# Varying a minibinder against a histidine kinase-like ATPase domain

The target is a histidine kinase-like ATPase domain-containing protein from Geodermatophilaceae.

Target sequence: MNREPTSPVWPSAPPPAAEQGLTWSLDHVSQLPRVRAQLRRHLAEGRSEDPTPESTDLDDQLVLAFDEMASNALRHGGGGVVARVAPHGASWLVEVCDEAPVSPPTPAVDRDPSQGGLGLHLIAEMATAHGWHTHGRAKSVWALLPR

Starting binder sequence: MKEKPKLLSITVEVTPVDEILWQVRIIGRFSSGKTYSMDLYQPRDEDPINDFFQLKYKNMVKIFFN

Folding the sequences together gives this model.
């Protein structure tokens, strides 16, 4: 339908409740390649059968969304980041929480084209739900991806 | 509703950010005059244009080029 991202700021809403999953404490983008590999291994270990093209596509979407959300928080949050991936019904909950002073995730910025926007729009297209929420000094950005 | 601007060009910038990390930045310029970007970080000892980059690139094109 649309060829340019035009989505407004992500909705303000708390993340849905989720089961226990994986959690990472991150402080630098250099950790992301290893964390992506760890997530992929976890997804593979959680399957009792060989991957299919369909399950591979879903795993790829999850890793892509996780990477983008974690990267965005590390670049813009100003502090440490706790990222997690956990089951929520037929979905994965991806949640990234930072402890920096809060602002909503904003897809587009006029000041520096290298400052993002494209990744959050991509996630909004892949996710079945997404949002952000503040509690005290912490900000949580989250998305539900099909599993 | 009103038609959205078209993607006019894609630029990929690969920059060393330290001795162990590449930053790969994908920048889309649209007919509206606005630009948007996304980043990924890749190990310096690997080709930064790898399968994970291609995954991000493919999904970006699918969503914004159609």
């Amino acid at each position: 339908m649309n060829r340019e991202p035009t989505s407004p700021v992500w909705p303000s809403a708390p993340p849905p409740a989720a089961e226990q999953g994986l959690t990472w404490s991150l402080d630098h983008v250099s950790q992301l390649p290893r964390v992506r590999a760890q997530l992929r291994r976890h997804l593979a270990e959680g399957r009792s059968e060989d991957p299919t093209p369909e399950s591979t596509d879903l795993d790829d979407q999850l890793v892509l969304a996780f990477d983008e959300m974690a990267s965005n928080a590390l670049r813009h949050g100003g502090g440490g980041v706790v990222a997690r991936v956990a089951p929520h019904g037929a979905s994965w909950l991806v949640e990234v929480c930072d402890e920096a002073p809060v602002s909503p995730p904003t897809p587009a910025v006029d000041r520096d084209p290298s400052q993002g926007g494209l990744g959050l729009h991509l996630i909004a297209e892949m996710a079945t739900a997404h949002g952000w929420h503040t509690h005290g000094r912490a900000k949580s950005v989250w998305a539900l991806l099909p599993r | 509703m009103k038609e959205k601007p078209k993607l006019l060009s894609i630029t990929v910038e690969v920059t060393p950010v330290d001795e162990i990390l590449w930053q790969v930045r994908i920048i889309g310029r649209f007919s509206s005059g606005k630009t948007y970007s996304m980043d990924l970080y890749q190990p310096r000892d690997e080709d930064p244009i790898n399968d994970f980059f291609q995954l991000k690139y493919k999904n970006m094109v699918k969503i914004f080029f159609n």

Every structure and binding outcome here is a computed prediction, not a measurement.

## Candidate 1

Can F65->I, in the binder's helix, out-bind the starting design?

Result: No, it is predicted to fall far short. F65 has no stable target contact, yet with isoleucine the binder cannot be placed reliably. Contacts do not explain this; the ring may support the binder's own fold.

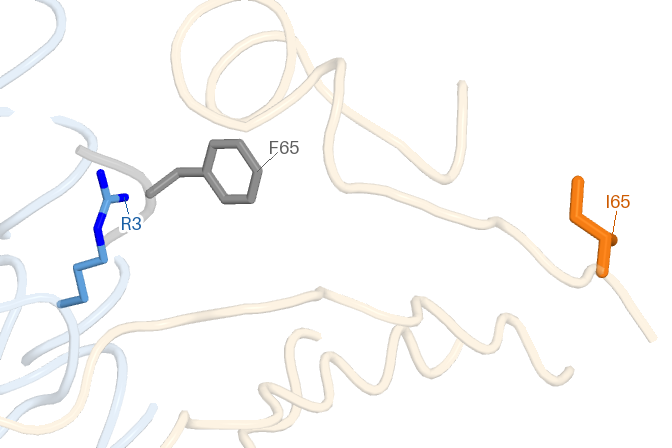
F65->I laid onto the earlier pose near target R3, with the old side chain gray, the new one orange and the target blue. Here and below, any dashes link polar atoms that lie close in one sampled model; the text follows the consensus of the predictions, so the two can differ.

## Candidate 2

With F30->Y in strand 2 and L40->R in strand 3, does the binder hold more tightly or more loosely?

Result: Far more loosely, in the prediction. The pose shifts, and the ring at 30 leaves the target's N-terminal R3, E4 and P5 for L118 and H121. Binder R40 forms a salt bridge with target D67 but sits near the like-charged R36. Either change could be responsible.

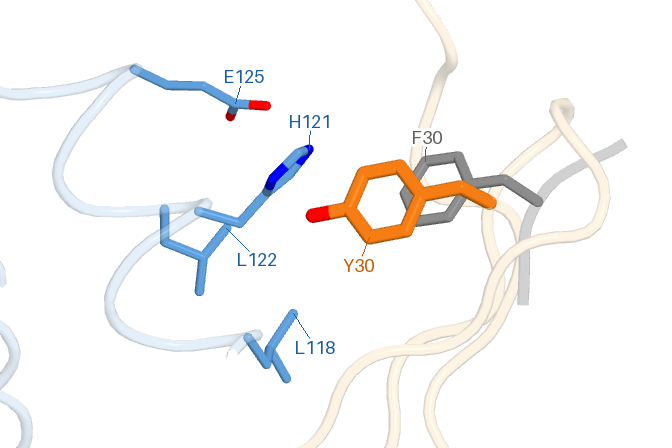
F30->Y with target L118, H121, L122 and E125, the old binder laid onto the new pose.

## Candidate 3

How do K4->R, in a binder loop, and Q42->Y, in strand 3, alter binding?

Result: They erode predicted binding. The arginine gains a salt bridge to target E125, but the tyrosine gives up glutamine's hydrogen bond to target R36 and only grazes that area. The loss may outweigh the gain.

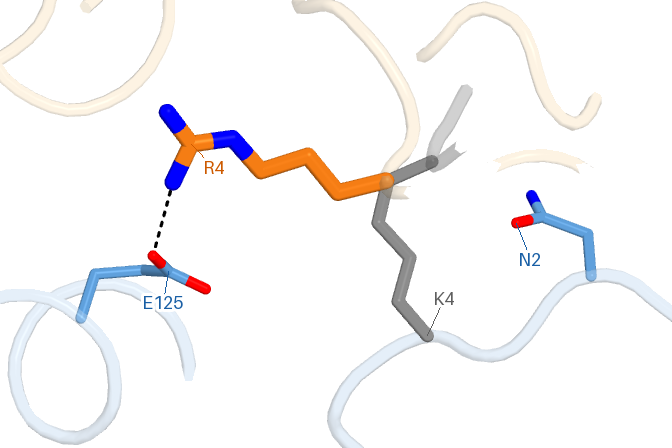
K4->R with target N2 and E125, the old binder laid onto the new pose.

## Candidate 4

Would F65->Y hurt the binder's grip?

Result: No, binding is expected to hold steady, and the starting design stays. Neither ring keeps a stable target contact. Since tyrosine is tolerated and isoleucine is not, aromatic character seems to matter here.

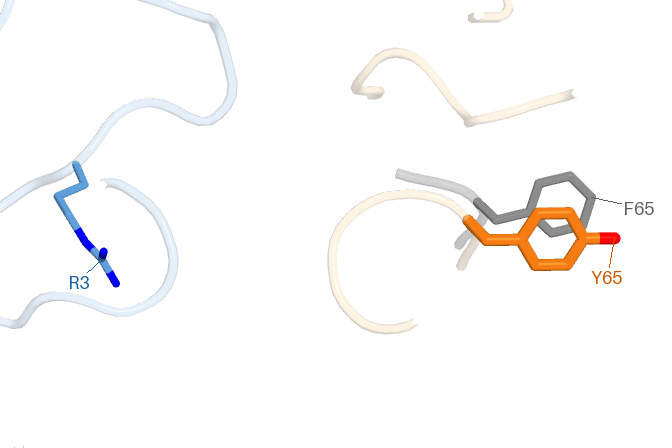
F65->Y near target R3.

## Candidate 5

Suppose the binder's helix takes F52->I. What happens to binding?

Result: Little change is predicted, and F52 stays. Its ring lies against target R36, V63, L64 and D67, while the smaller isoleucine keeps only R36. A new salt bridge from binder K34 to target D110 may help compensate.

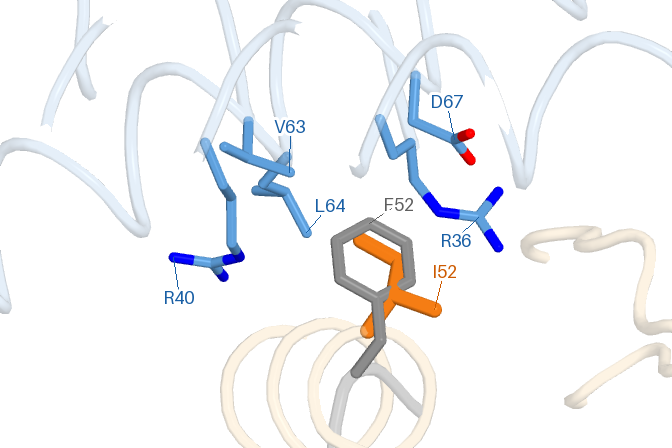
F52->I with target R36, R40, V63, L64 and D67.

## Candidate 6

Can K4->A and N66->I, at opposite ends of the binder, out-bind the best design so far?

Result: No, modelled binding falls far short. Position 4 has no lasting contact either way, while position 66 loses its backbone hydrogen bond to target R3. The pose shifts, and binder P5 and F30 lose target E4, suggesting a loosened hold on the target's N-terminus.

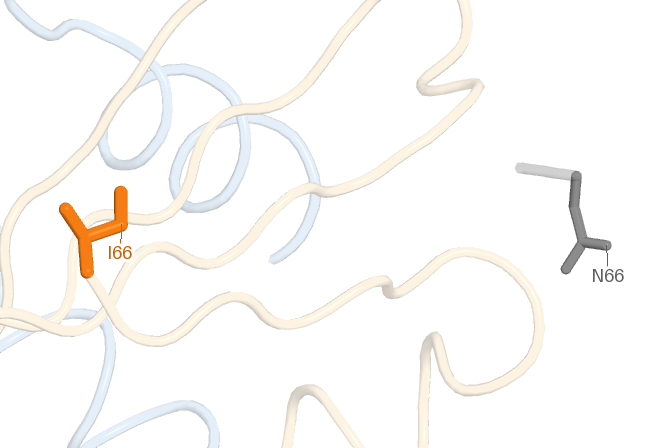
N66->I, the old binder laid onto the new pose, with no target residue close enough to draw.

## Candidate 7

Is binding tighter or looser with L21->K in the binder's strand 2 and F64->W in its helix?

Result: Looser, as computed. The lysine keeps target V29 but loses S30. The tryptophan keeps target L118 and H121 but trades P5 for L122. A charge beside valine or an oversized ring could each be costly.

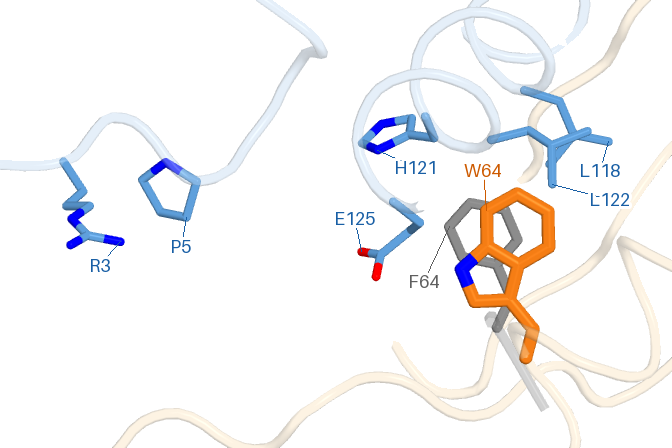
F64->W with target R3, P5, L118, H121, L122 and E125.

## Candidate 8

What do S32->R, in a binder loop, and Y36->W, in strand 3, do to binding?

Result: They leave predicted binding as it is and are not kept. The hydrogen bonds to target E4 disappear along with the hydroxyls. Tryptophan retains target L118 and adds H121, so its broader ring may offset the loss.

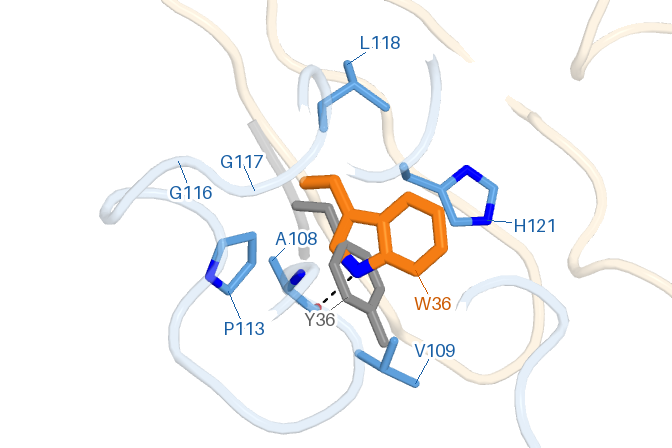
Y36->W with target residues including P113, L118 and H121.

## Candidate 9

Would T35->S in strand 3 and L55->V in the helix hurt the binder's grip?

Result: No, they are predicted to improve it, and both carry forward. Position 35 only skims the target before and after, and valine meets target D60 and L64 as leucine does. Nearby, binder K58 gains salt bridges to target D57 and D60, and binder N59 hydrogen-bonds to target Q61. The shorter valine may let the helix settle, though neither change is tested alone.

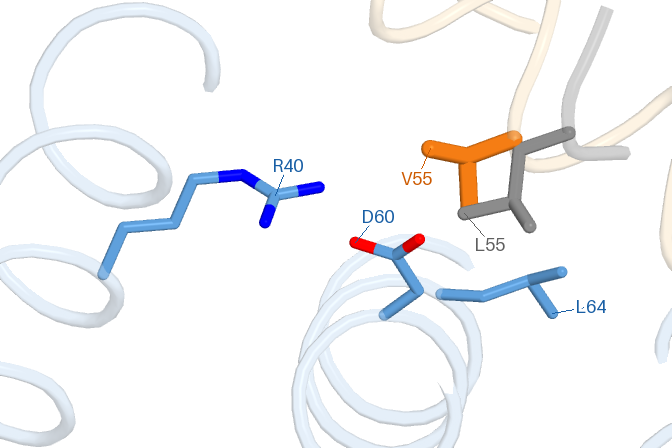
L55->V with target R40, D60 and L64.

## Candidate 10

Suppose I63->F enters the binder's helix. What happens to binding?

Result: It improves in the prediction, and the change is kept. Isoleucine touches target L122, E125 and M126. Phenylalanine drops M126 but adds R3, P5, L118 and H121, and its backbone hydrogen-bonds to R3. The large, flat ring appears to bridge the target's helix and N-terminal loop. Binder L7 also gains a backbone hydrogen bond to target N2.

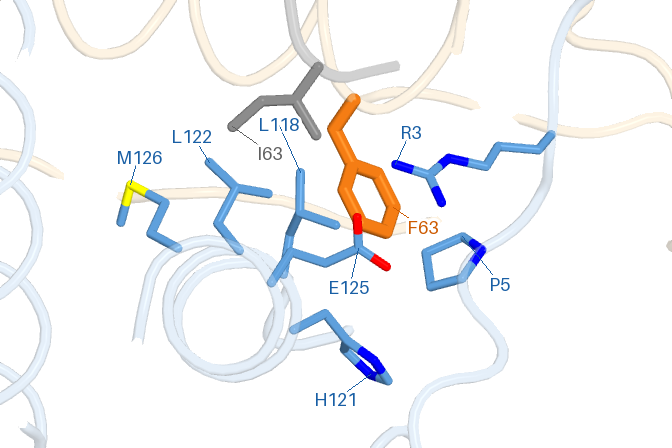
I63->F with target R3, P5, L118, H121, L122, E125 and M126.

## Candidate 11

Can S37->Y, in the binder's strand 3, out-bind the best design so far?

Result: No, its predicted binding falls short. Backbone hydrogen bonds to target G116 and L118 persist, and the ring rests on G116 and G117. However, binder L7 and F30 let go of target N2 and R3, which may cost more than the ring adds.

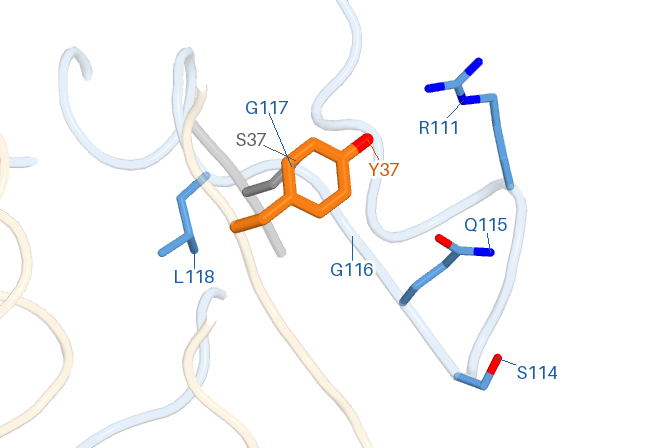
S37->Y with target R111 and S114 through L118.

## Candidate 12

With L40->I and P43->Y, both in strand 3, does the binder hold more tightly or more loosely?

Result: More tightly, as modelled, and both changes carry forward. Position 40 swaps a glancing contact with target D67 for one with R36. Tyrosine lies against target P33, as proline does. Aromatic rings often stack well on proline, but the contacts do not clearly explain the gain or assign it to either change.

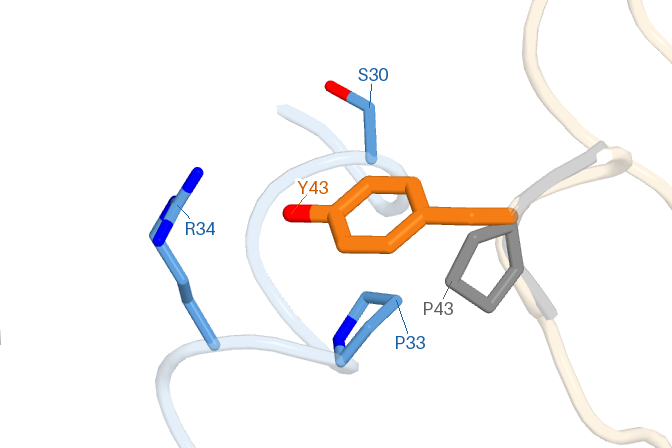
P43->Y with target S30, P33 and R34.

## Candidate 13

How do V55->F and F65->Y, both in the binder's helix, affect binding?

Result: They erode computed binding. F55 adds target Q61 to valine's D60 and L64, while Y65 only brushes target N2, against which F65 now rests. A bulky ring at 55 may crowd the facing helix.

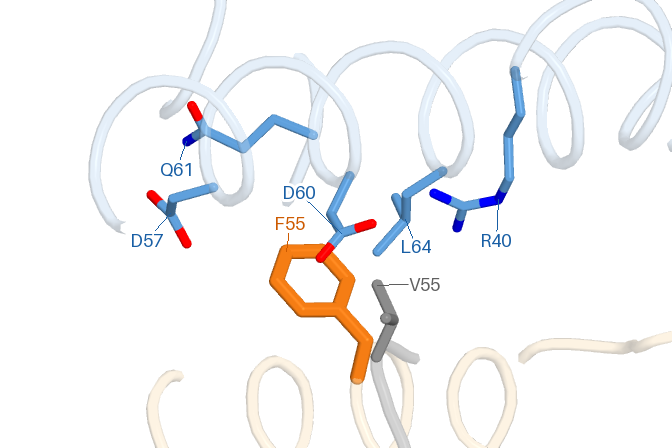
V55->F with target R40, D57, D60, Q61 and L64.

## Candidate 14

Would N66->L, at the binder's C-terminus, hurt its grip?

Result: Yes, it is expected to weaken binding. Asparagine lightly touches target M1 and R3, whereas leucine finds no steady partner, and binder L7 and F30 lose target N2 and R3. A hydrophobic end may suit this polar stretch poorly.

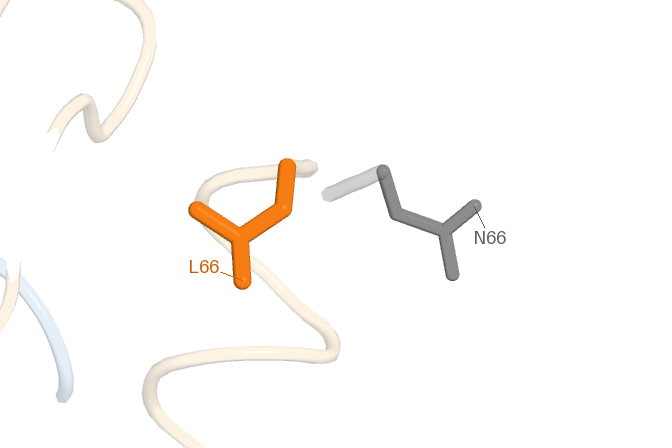
N66->L, the old binder laid onto the new pose, with no target residue near enough to show.

## Candidate 15

Suppose the binder's helix takes V55->R and F65->T. What happens to binding?

Result: It is predicted to weaken sharply. The arginine forms a salt bridge with target D60 but approaches target R40, which may repel it. Threonine removes the ring at 65 and its contact with target N2. Either or both could be to blame.

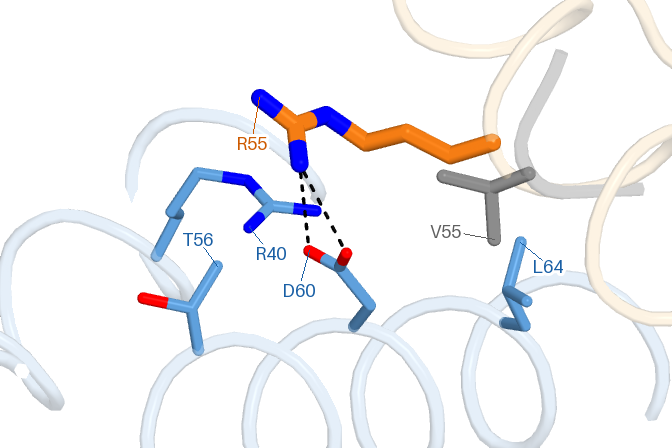
V55->R with target R40, T56, D60 and L64.

## Candidate 16

Can the binder with F63->K out-bind the best design so far?

Result: No, it falls short in the prediction. Lysine still reaches target L122 and E125, without a salt bridge, and loses R3, P5, L118 and H121. This site seems to reward a broad nonpolar surface over a complementary charge.

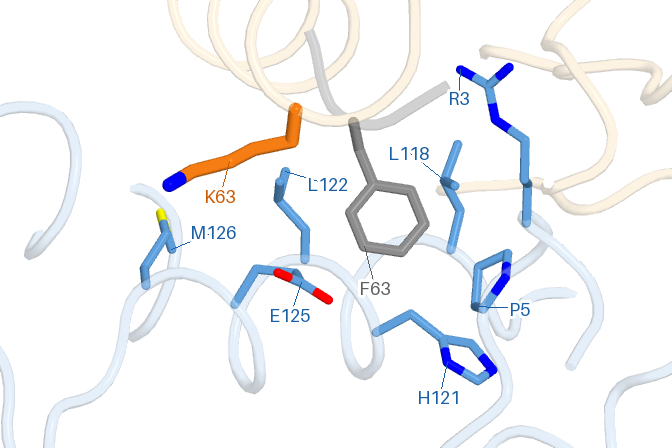
F63->K with target R3, P5, L118, H121, L122, E125 and M126.

## Candidate 17

Does F65->Y alone make the best design so far bind more tightly or more loosely?

Result: Neither; predicted binding is about the same, and F65 stays. Both rings rest on target N2. This points to V55->F as the likely cause of the loss in candidate 13.

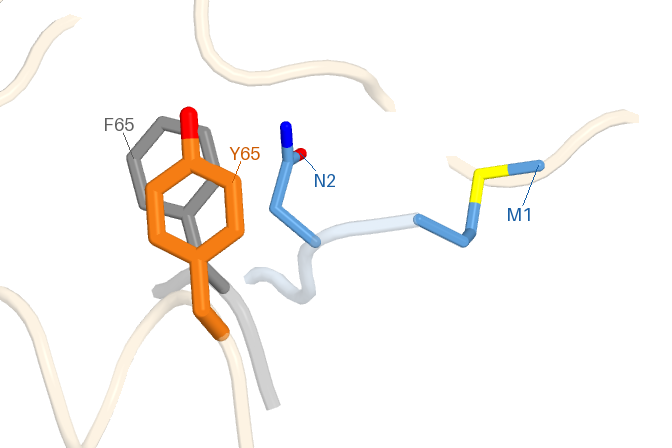
F65->Y with target M1 and N2.

## What does this target want from a binder?

The best design overall is candidate 12, carrying T35->S, L40->I, P43->Y, L55->V and I63->F. Its predicted binding is far better than the starting design's.

Final sequence: MKEKPKLLSITVEVTPVDEILWQVRIIGRFSSGKSYSMDIYQYRDEDPINDFFQVKYKNMVKFFFN

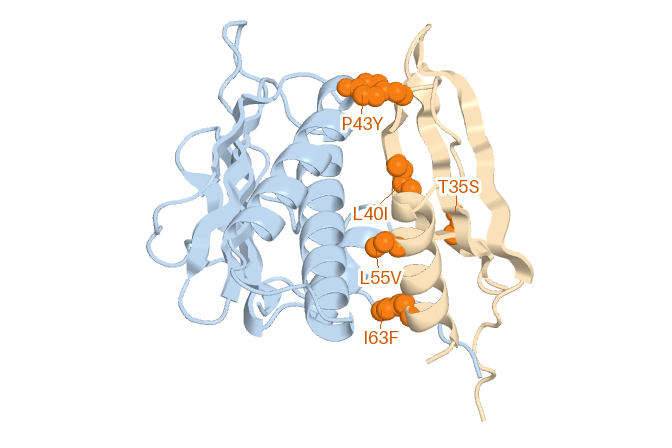
The final complex, with the target pale blue, the binder pale orange and side chains that differ from the start as orange spheres.

The predictions favor hydrophobic cover for target P5, L118, H121 and L122, supplied by binder Y36, M38, M60, F63 and F64. Phenylalanine at 63 has the clearest support, beating both isoleucine and lysine. Binder L7, F30, F63 and F65 hold the target's N-terminal loop, and many weaker candidates lose part of that hold. Position 65 favors phenylalanine or tyrosine, and 66 favors asparagine over leucine.

Along the binder's strand 3, the small S37 pairs its backbone with target L118, D39 forms a salt bridge with target R75, and Y43 covers target P33. In the binder's helix, F52 and a compact V55 meet target L64, while K56 pairs with target D67 and E68. Isoleucine is tolerated at 52.

The predictions argue against tyrosine at binder position 37, a bulky ring at 55 and loss of the ring at 65. Arginine at 40 or 55 also looks risky, since each lands beside a target arginine, though both appear only alongside another change.